Mutating a minibinder against an Oceanospirillales histidine phosphatase family protein

Target sequence: MKQLLILRHAKSSWSHPELSDFDRPLNARGQRTAPKMAALVHEHFPDLSLILSSPARRAKETAQAVARRFGGQPHLELEPDLYHADALQIRHCLAGCDERHPCVMLVGHNPGLEECISELDGDFCDPLPTAGLVVLECAIEQWRELGDEDSGRGSVHVTALYLPRQQFPDL

Starting binder sequence: MLEEIAELLKQFREAIEKGSPEARAIAERLKREYIDEIKRLYEELREAAREGKLSPELRELYFNIYFFLEVID

Structure prediction before any mutation:
């Protein structure tokens, strides 16, 4: 049994259009929301041991907020293939996880995140907003089982969705 | 014109990837002339994506729509 936490990066800024997309930072709202979601993750998933993140600045900043909340305990890996990854690229990154990690977080970008979740759990069709967190329970023995396009069907289920506006309505 | 929308969205993405000042002008034109059609295409393409029914060409359009709407939000 594996637990997968999918977190969409927090809200980014386009106030400096001279920055490339890769370099766009979190905006003020994203900077407030990311630590709140990090605290929620720490409270509910204290056994998190690996964070895989897109290296794009907005995703990295979101992942770093989670790592800081845990005191740096989860290993944070920046994975270039997660930058605007499609669902197959996301599944390949998950399939490469060291098997010693029973609980893994992935921080990335839509639409690939929503597409990946829908492929893994065909009954889930909710939008995933910035800083939204989806929790998946994976009835698998090894992460590499997620690498096949047909793997995970019937074995992976969304068990929770944490939406920042519902969790923190005053932000 | 779907073809014009698809081309402008591609140009917007390419401009932002380079940090080009042209991105702002393209975004303003897309917002002024095509925003309602883009939002409608977004909903149609999002549903098709969930069902696994997007061709590679429509997947590129869907990505470019999603990217545009996210950046300007």

All structures here, and all gains, losses and neutral effects, are computed rather than measured.

1. Problem: The binder's terminal Asp73 has a backbone hydrogen bond with target Lys11. What does D73Q do? Solution: It is predicted to impair binding greatly. Gln73 only grazes Lys11, and binder Phe12 and Ala27 lose their packing against target Trp14. Removing a negative charge near the lysine may loosen the starting interface.

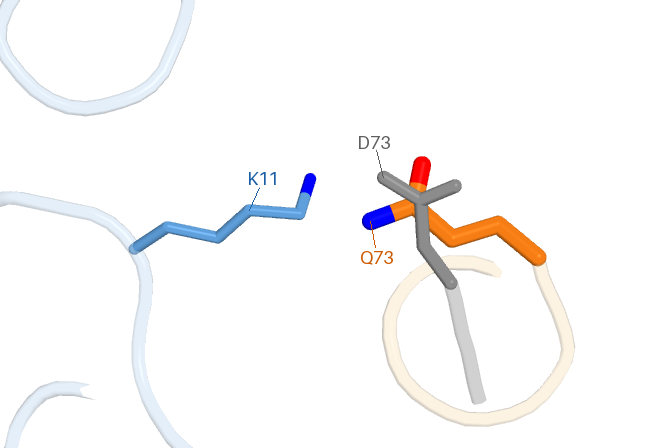
D73Q beside target Lys11, with the old side chain gray, the new one orange and target residues blue. These views use one predicted model apiece and draw its polar contacts as dashes; the discussion ignores those that don't recur across predictions.

2. Problem: Binder Gly19 and Ser20, in a loop, and Ala23, in helix 2, skim the target's Trp14 loop, while Phe63 in helix 3 rests on target His84 and Pro111. How does G19N+S20K+A23L+F63Y fare? Solution: The modelled interface deteriorates sharply. Leu23 meets target Asp21 and Tyr63 keeps Pro111, but the binder shifts and its Phe12 and Ile16 leave Trp14. That loss may explain the result, though no single mutation can be blamed.

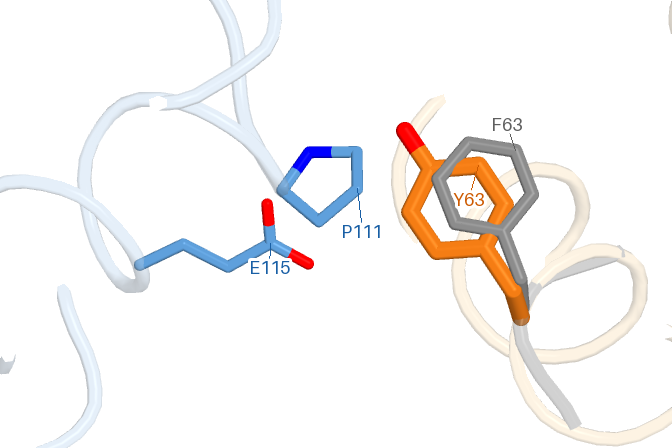
F63Y near target Pro111 and Glu115, with the old binder overlaid on the new pose.

3. Problem: Binder Ile72, in helix 3, brushes target Trp14. What follows from I72V? Solution: The mutant is less likely to bind, by the model. Val72 still brushes Trp14, and binder Ala23 gains packing there, so the contacts do not explain the decline.

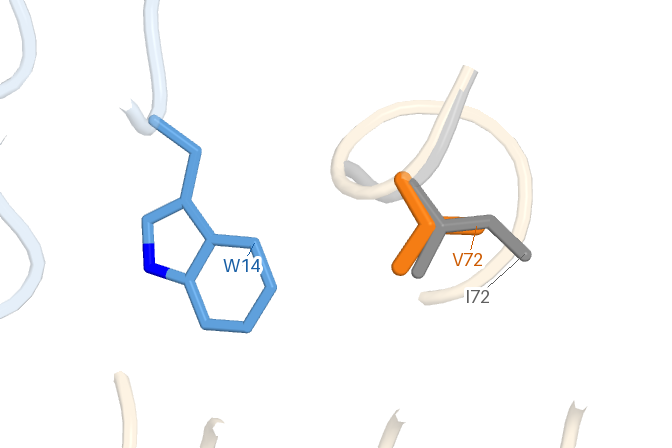
I72V beside target Trp14.

4. Problem: In binder helix 2, Ala23 grazes target Trp14 and Ala49 has no stable partner. In helix 3, Phe63 lies against target His84 and Pro111, and Glu70 bonds with target Arg8 and His9. What about A23G+A49S+F63Y+E70D? Solution: It is predicted to improve binding and becomes the best design so far. Ser49 and Tyr63 both hydrogen-bond to target Glu115, Tyr63 also contacts target Asp86 and Pro111, and Asp70 keeps the Arg8 salt bridge. Two hydroxyls meeting a carboxylate plausibly help, but no mutation is tested alone.

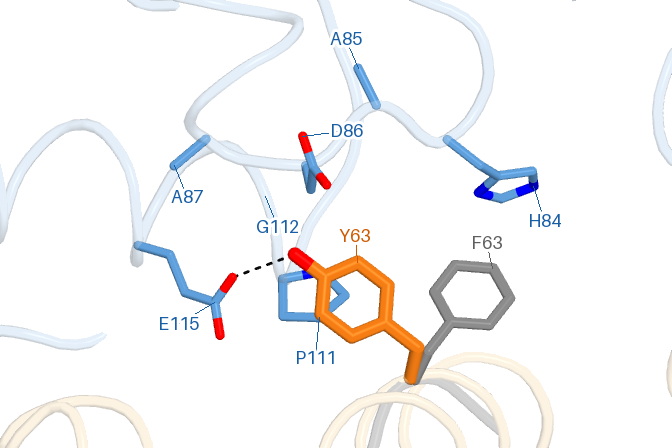
F63Y among target His84, Asp86, Pro111 and Glu115.

5. Problem: Binder Phe67, in helix 3, sits against target Asp21 and His84. Does F67H matter? Solution: It is predicted to be neutral and is not kept. His67 touches both residues only lightly, but its flat ring may fill enough of the same space.

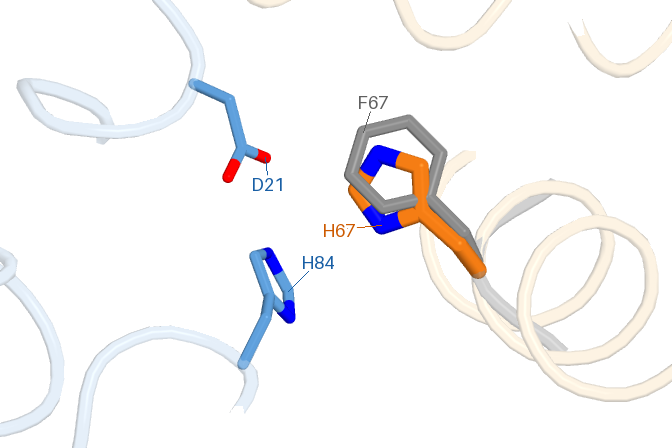
F67H beside target Asp21 and His84.

6. Problem: Binder Tyr66, in helix 3, hydrogen-bonds to target Arg8 and Asn110 and presses against both and Pro111. What happens with Y66S? Solution: The calculation disfavors it. Ser66 retains only Pro111, the binder shifts, and its Phe12 and Ile16 part from target Trp14. Serine is probably too short to brace this patch.

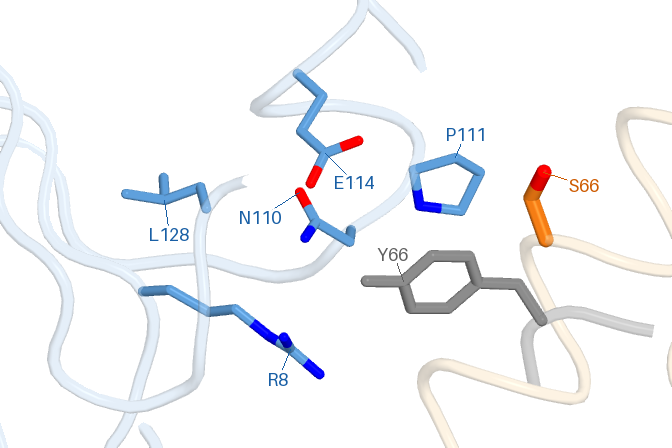
Y66S near target Arg8, Asn110 and Pro111.

7. Problem: Binder Ile16, in helix 1, contacts target Trp14 and Asp21, and Arg24, in helix 2, contacts target Pro17. Binder Tyr63 and Asp70 bond with target Glu115 and Arg8, respectively. How does I16Q+R24G+Y63F+D70H compare? Solution: By the model, it is far less likely to bind. No reliable placement emerges, perhaps because a hydrophobic side chain, a hydroxyl and a salt-bridging charge disappear together.

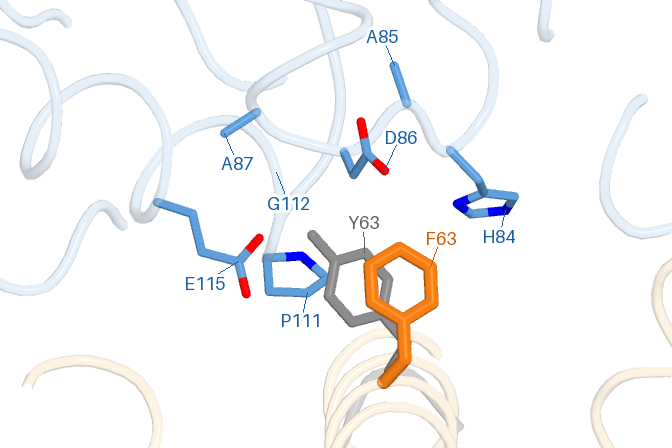
Y63F among target His84, Asp86, Pro111 and Glu115.

8. Problem: Binder Glu51, in helix 2, has no lasting target contact. What does the charge reversal E51K do? Solution: Predicted binding is essentially unchanged, and Glu51 stays. Binder Arg46 gains a hydrogen bond to the backbone of target Cys125, but Lys51 finds no partner, which may be why its charge matters little.

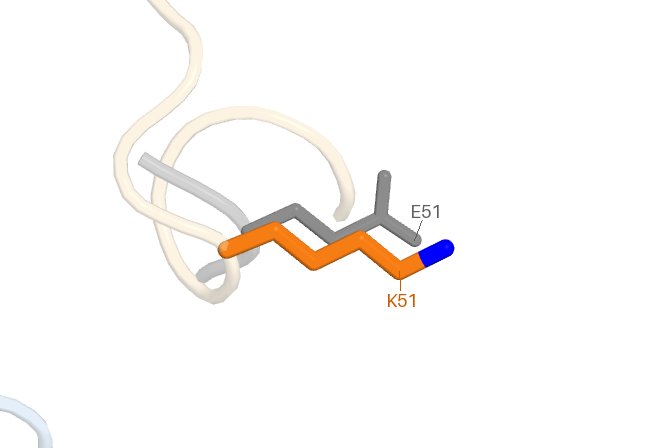
E51K, with no target residue near enough to draw.

9. Problem: Binder Phe12 (helix 1) and Arg50 (helix 2) lean on target Trp14 and Cys125, respectively, while Arg59 (helix 3) and Asp73 form salt bridges with target Glu115 and Lys11. What comes of F12R+R50K+R59E+D73Y? Solution: It is predicted to be strongly deleterious. The binder cannot be placed with confidence. Lost aromatic packing and repulsion between Glu59 and Glu115 are possible causes.

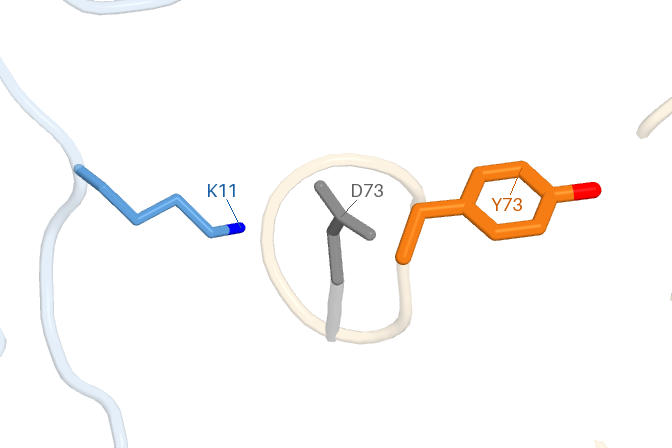
D73Y beside target Lys11, with the mutant overlaid on the earlier design's pose.

10. Problem: Binder Ile16 nestles against target Trp14 and Asp21, and its backbone hydrogen-bonds to that of Asp21. What is the effect of I16M? Solution: The modelled interface improves, making this the best design so far. Met16 keeps the Trp14 packing and the backbone bond. Its flexible, unbranched chain may fit the tryptophan better, though no added contact explains the gain.

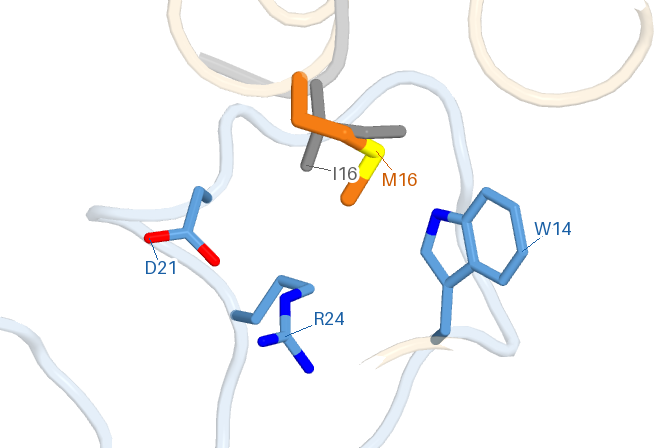
I16M near target Trp14, Asp21 and Arg24.

11. Problem: Binder Lys18, in helix 1, skims target Ser20. In helix 3, Tyr62 covers target Pro111, Tyr66 bonds with target Arg8 and Asn110, and Phe67 meets target Asp21 and His84. How does K18L+Y62Q+Y66F+F67Q fare? Solution: It is heavily disfavored by the calculation. Phe66 still packs but lacks the hydroxyl for those bonds, Gln67 hardly reaches its partners, and binder Tyr63 loses target Glu115. These losses probably add up.

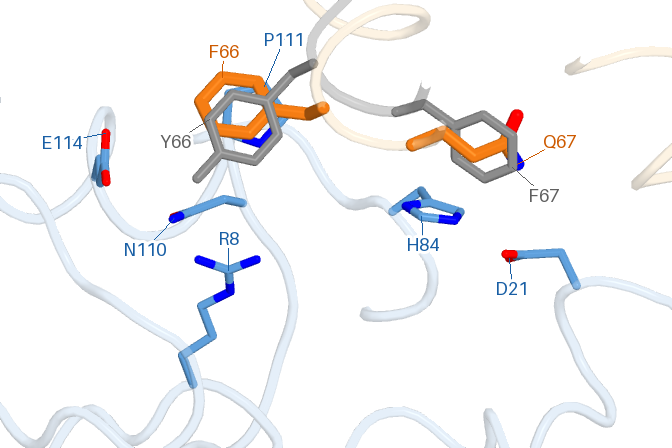
Y66F+F67Q near target Arg8, Asp21, His84 and Asn110.

12. Problem: Binder Arg24 contacts target Trp14 and Pro17, and Tyr66 contacts target Arg8, Asn110 and Pro111. Binder Tyr34 (helix 2) and Asn64 (helix 3) lack steady target partners. What does R24Y+Y34F+N64I+Y66D do? Solution: It is predicted to impair binding severely. Tyr24 preserves the old contacts and Asp66 forms a salt bridge with Arg8, but binder Phe12 and Ala27 leave Trp14, and Phe67 leaves target His84. The new charge pair seemingly cannot offset the lost packing.

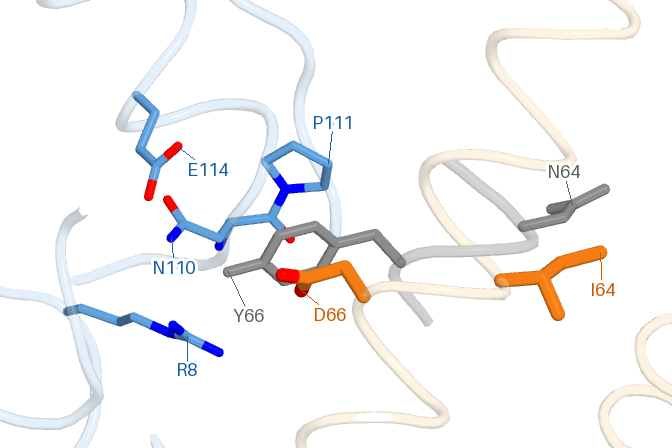
N64I+Y66D near target Arg8, Asn110 and Pro111.

13. Problem: The binder's loop residue Ser20 makes no consistent target contact. What about S20N? Solution: The calculation shows no real preference, so serine remains. Asn20 merely grazes target Pro17, probably too lightly to matter.

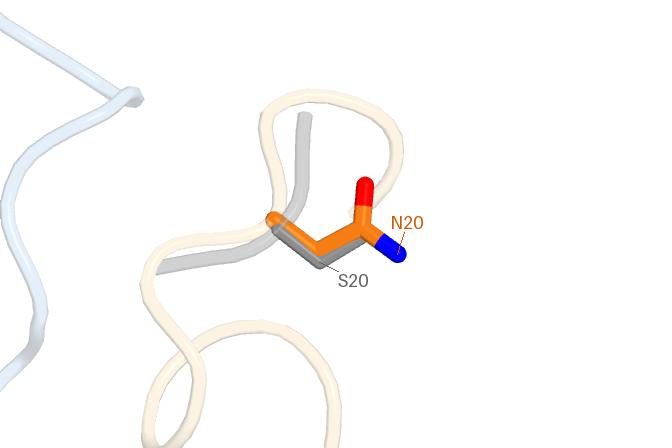
S20N, with no target residue close enough to show.

14. Problem: Binder Glu17, in helix 1, brushes target Ser20. In helix 3, Phe67 meets target Asp21 and His84, while Val71 and, faintly, Ile72 touch target Trp14. What follows from E17L+F67D+V71N+I72L? Solution: The mutant is much less likely to bind, by the model, and its position is uncertain. Polar replacements may spoil the packing, and Asp67 could repel Asp21.

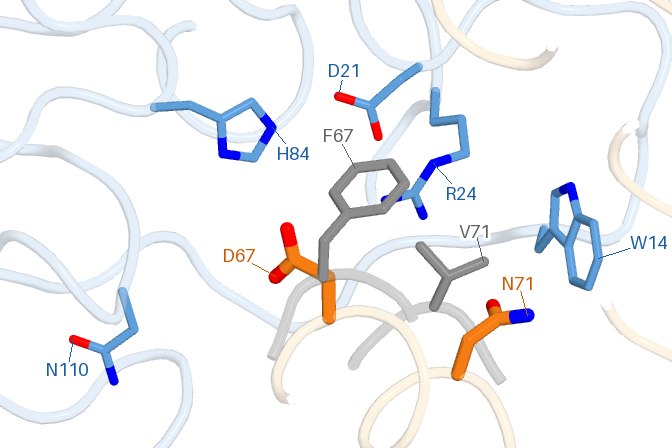
F67D+V71N near target Trp14, Asp21 and His84, with the mutant overlaid on the earlier design's pose.

15. Problem: In the best design so far, binder Asp73 forms a salt bridge with target Lys11. What does D73Q do here? Solution: It is predicted to be neutral and is not adopted. A backbone hydrogen bond with Lys11 replaces the salt bridge. The contrast with the first mutant suggests that the intervening mutations make the interface less dependent on this charge.

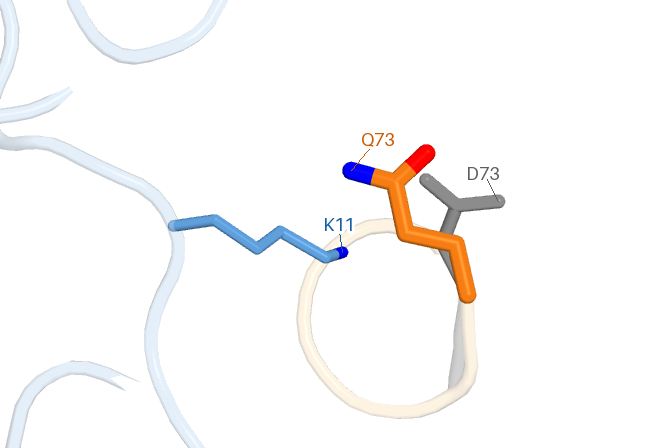
D73Q beside target Lys11.

16. Problem: Binder Phe67 still rests on target Asp21 and His84. How does F67T compare? Solution: The modelled interface deteriorates greatly. Thr67 holds no steady contact, although binder Met16 gains packing against target Asp21 and Arg24. Since histidine is tolerated in an earlier design, this position seems to need the size or flatness of a ring.

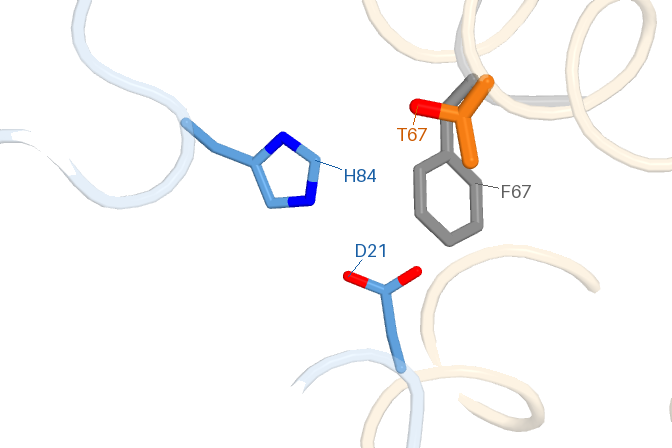
F67T beside target Asp21 and His84.

The best design overall carries I16M+A23G+A49S+F63Y+E70D and is predicted to bind far better than the start, with a confidently modelled interface.

Final sequence: MLEEIAELLKQFREAMEKGSPEGRAIAERLKREYIDEIKRLYEELREASREGKLSPELRELYYNIYFFLDVID

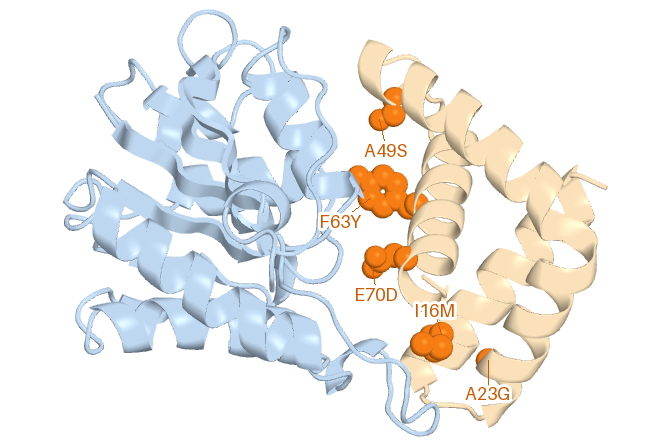
The final complex, with the target pale blue, the binder pale orange and side chains that differ from the start as orange spheres.

The predictions favor a binder that surrounds target Trp14 with hydrophobic side chains, here Phe12, Met16, Ala27 and Val71, with methionine preferred to isoleucine at 16. They favor polar partners for the target's charges: binder Ser49, Tyr63 and Arg59 around target Glu115, and an acid at binder position 70 facing target Arg8, though these positions are changed only in combination. Binder Tyr62, Tyr63 and Tyr66 cover target Pro111, with Tyr66 also hydrogen-bonding to target Arg8 and Asn110, and a ring at binder position 67 suits target Asp21 and His84. The calculations argue against small side chains at 66 or 67 and against changes that pull the binder off Trp14, even when new contacts form elsewhere.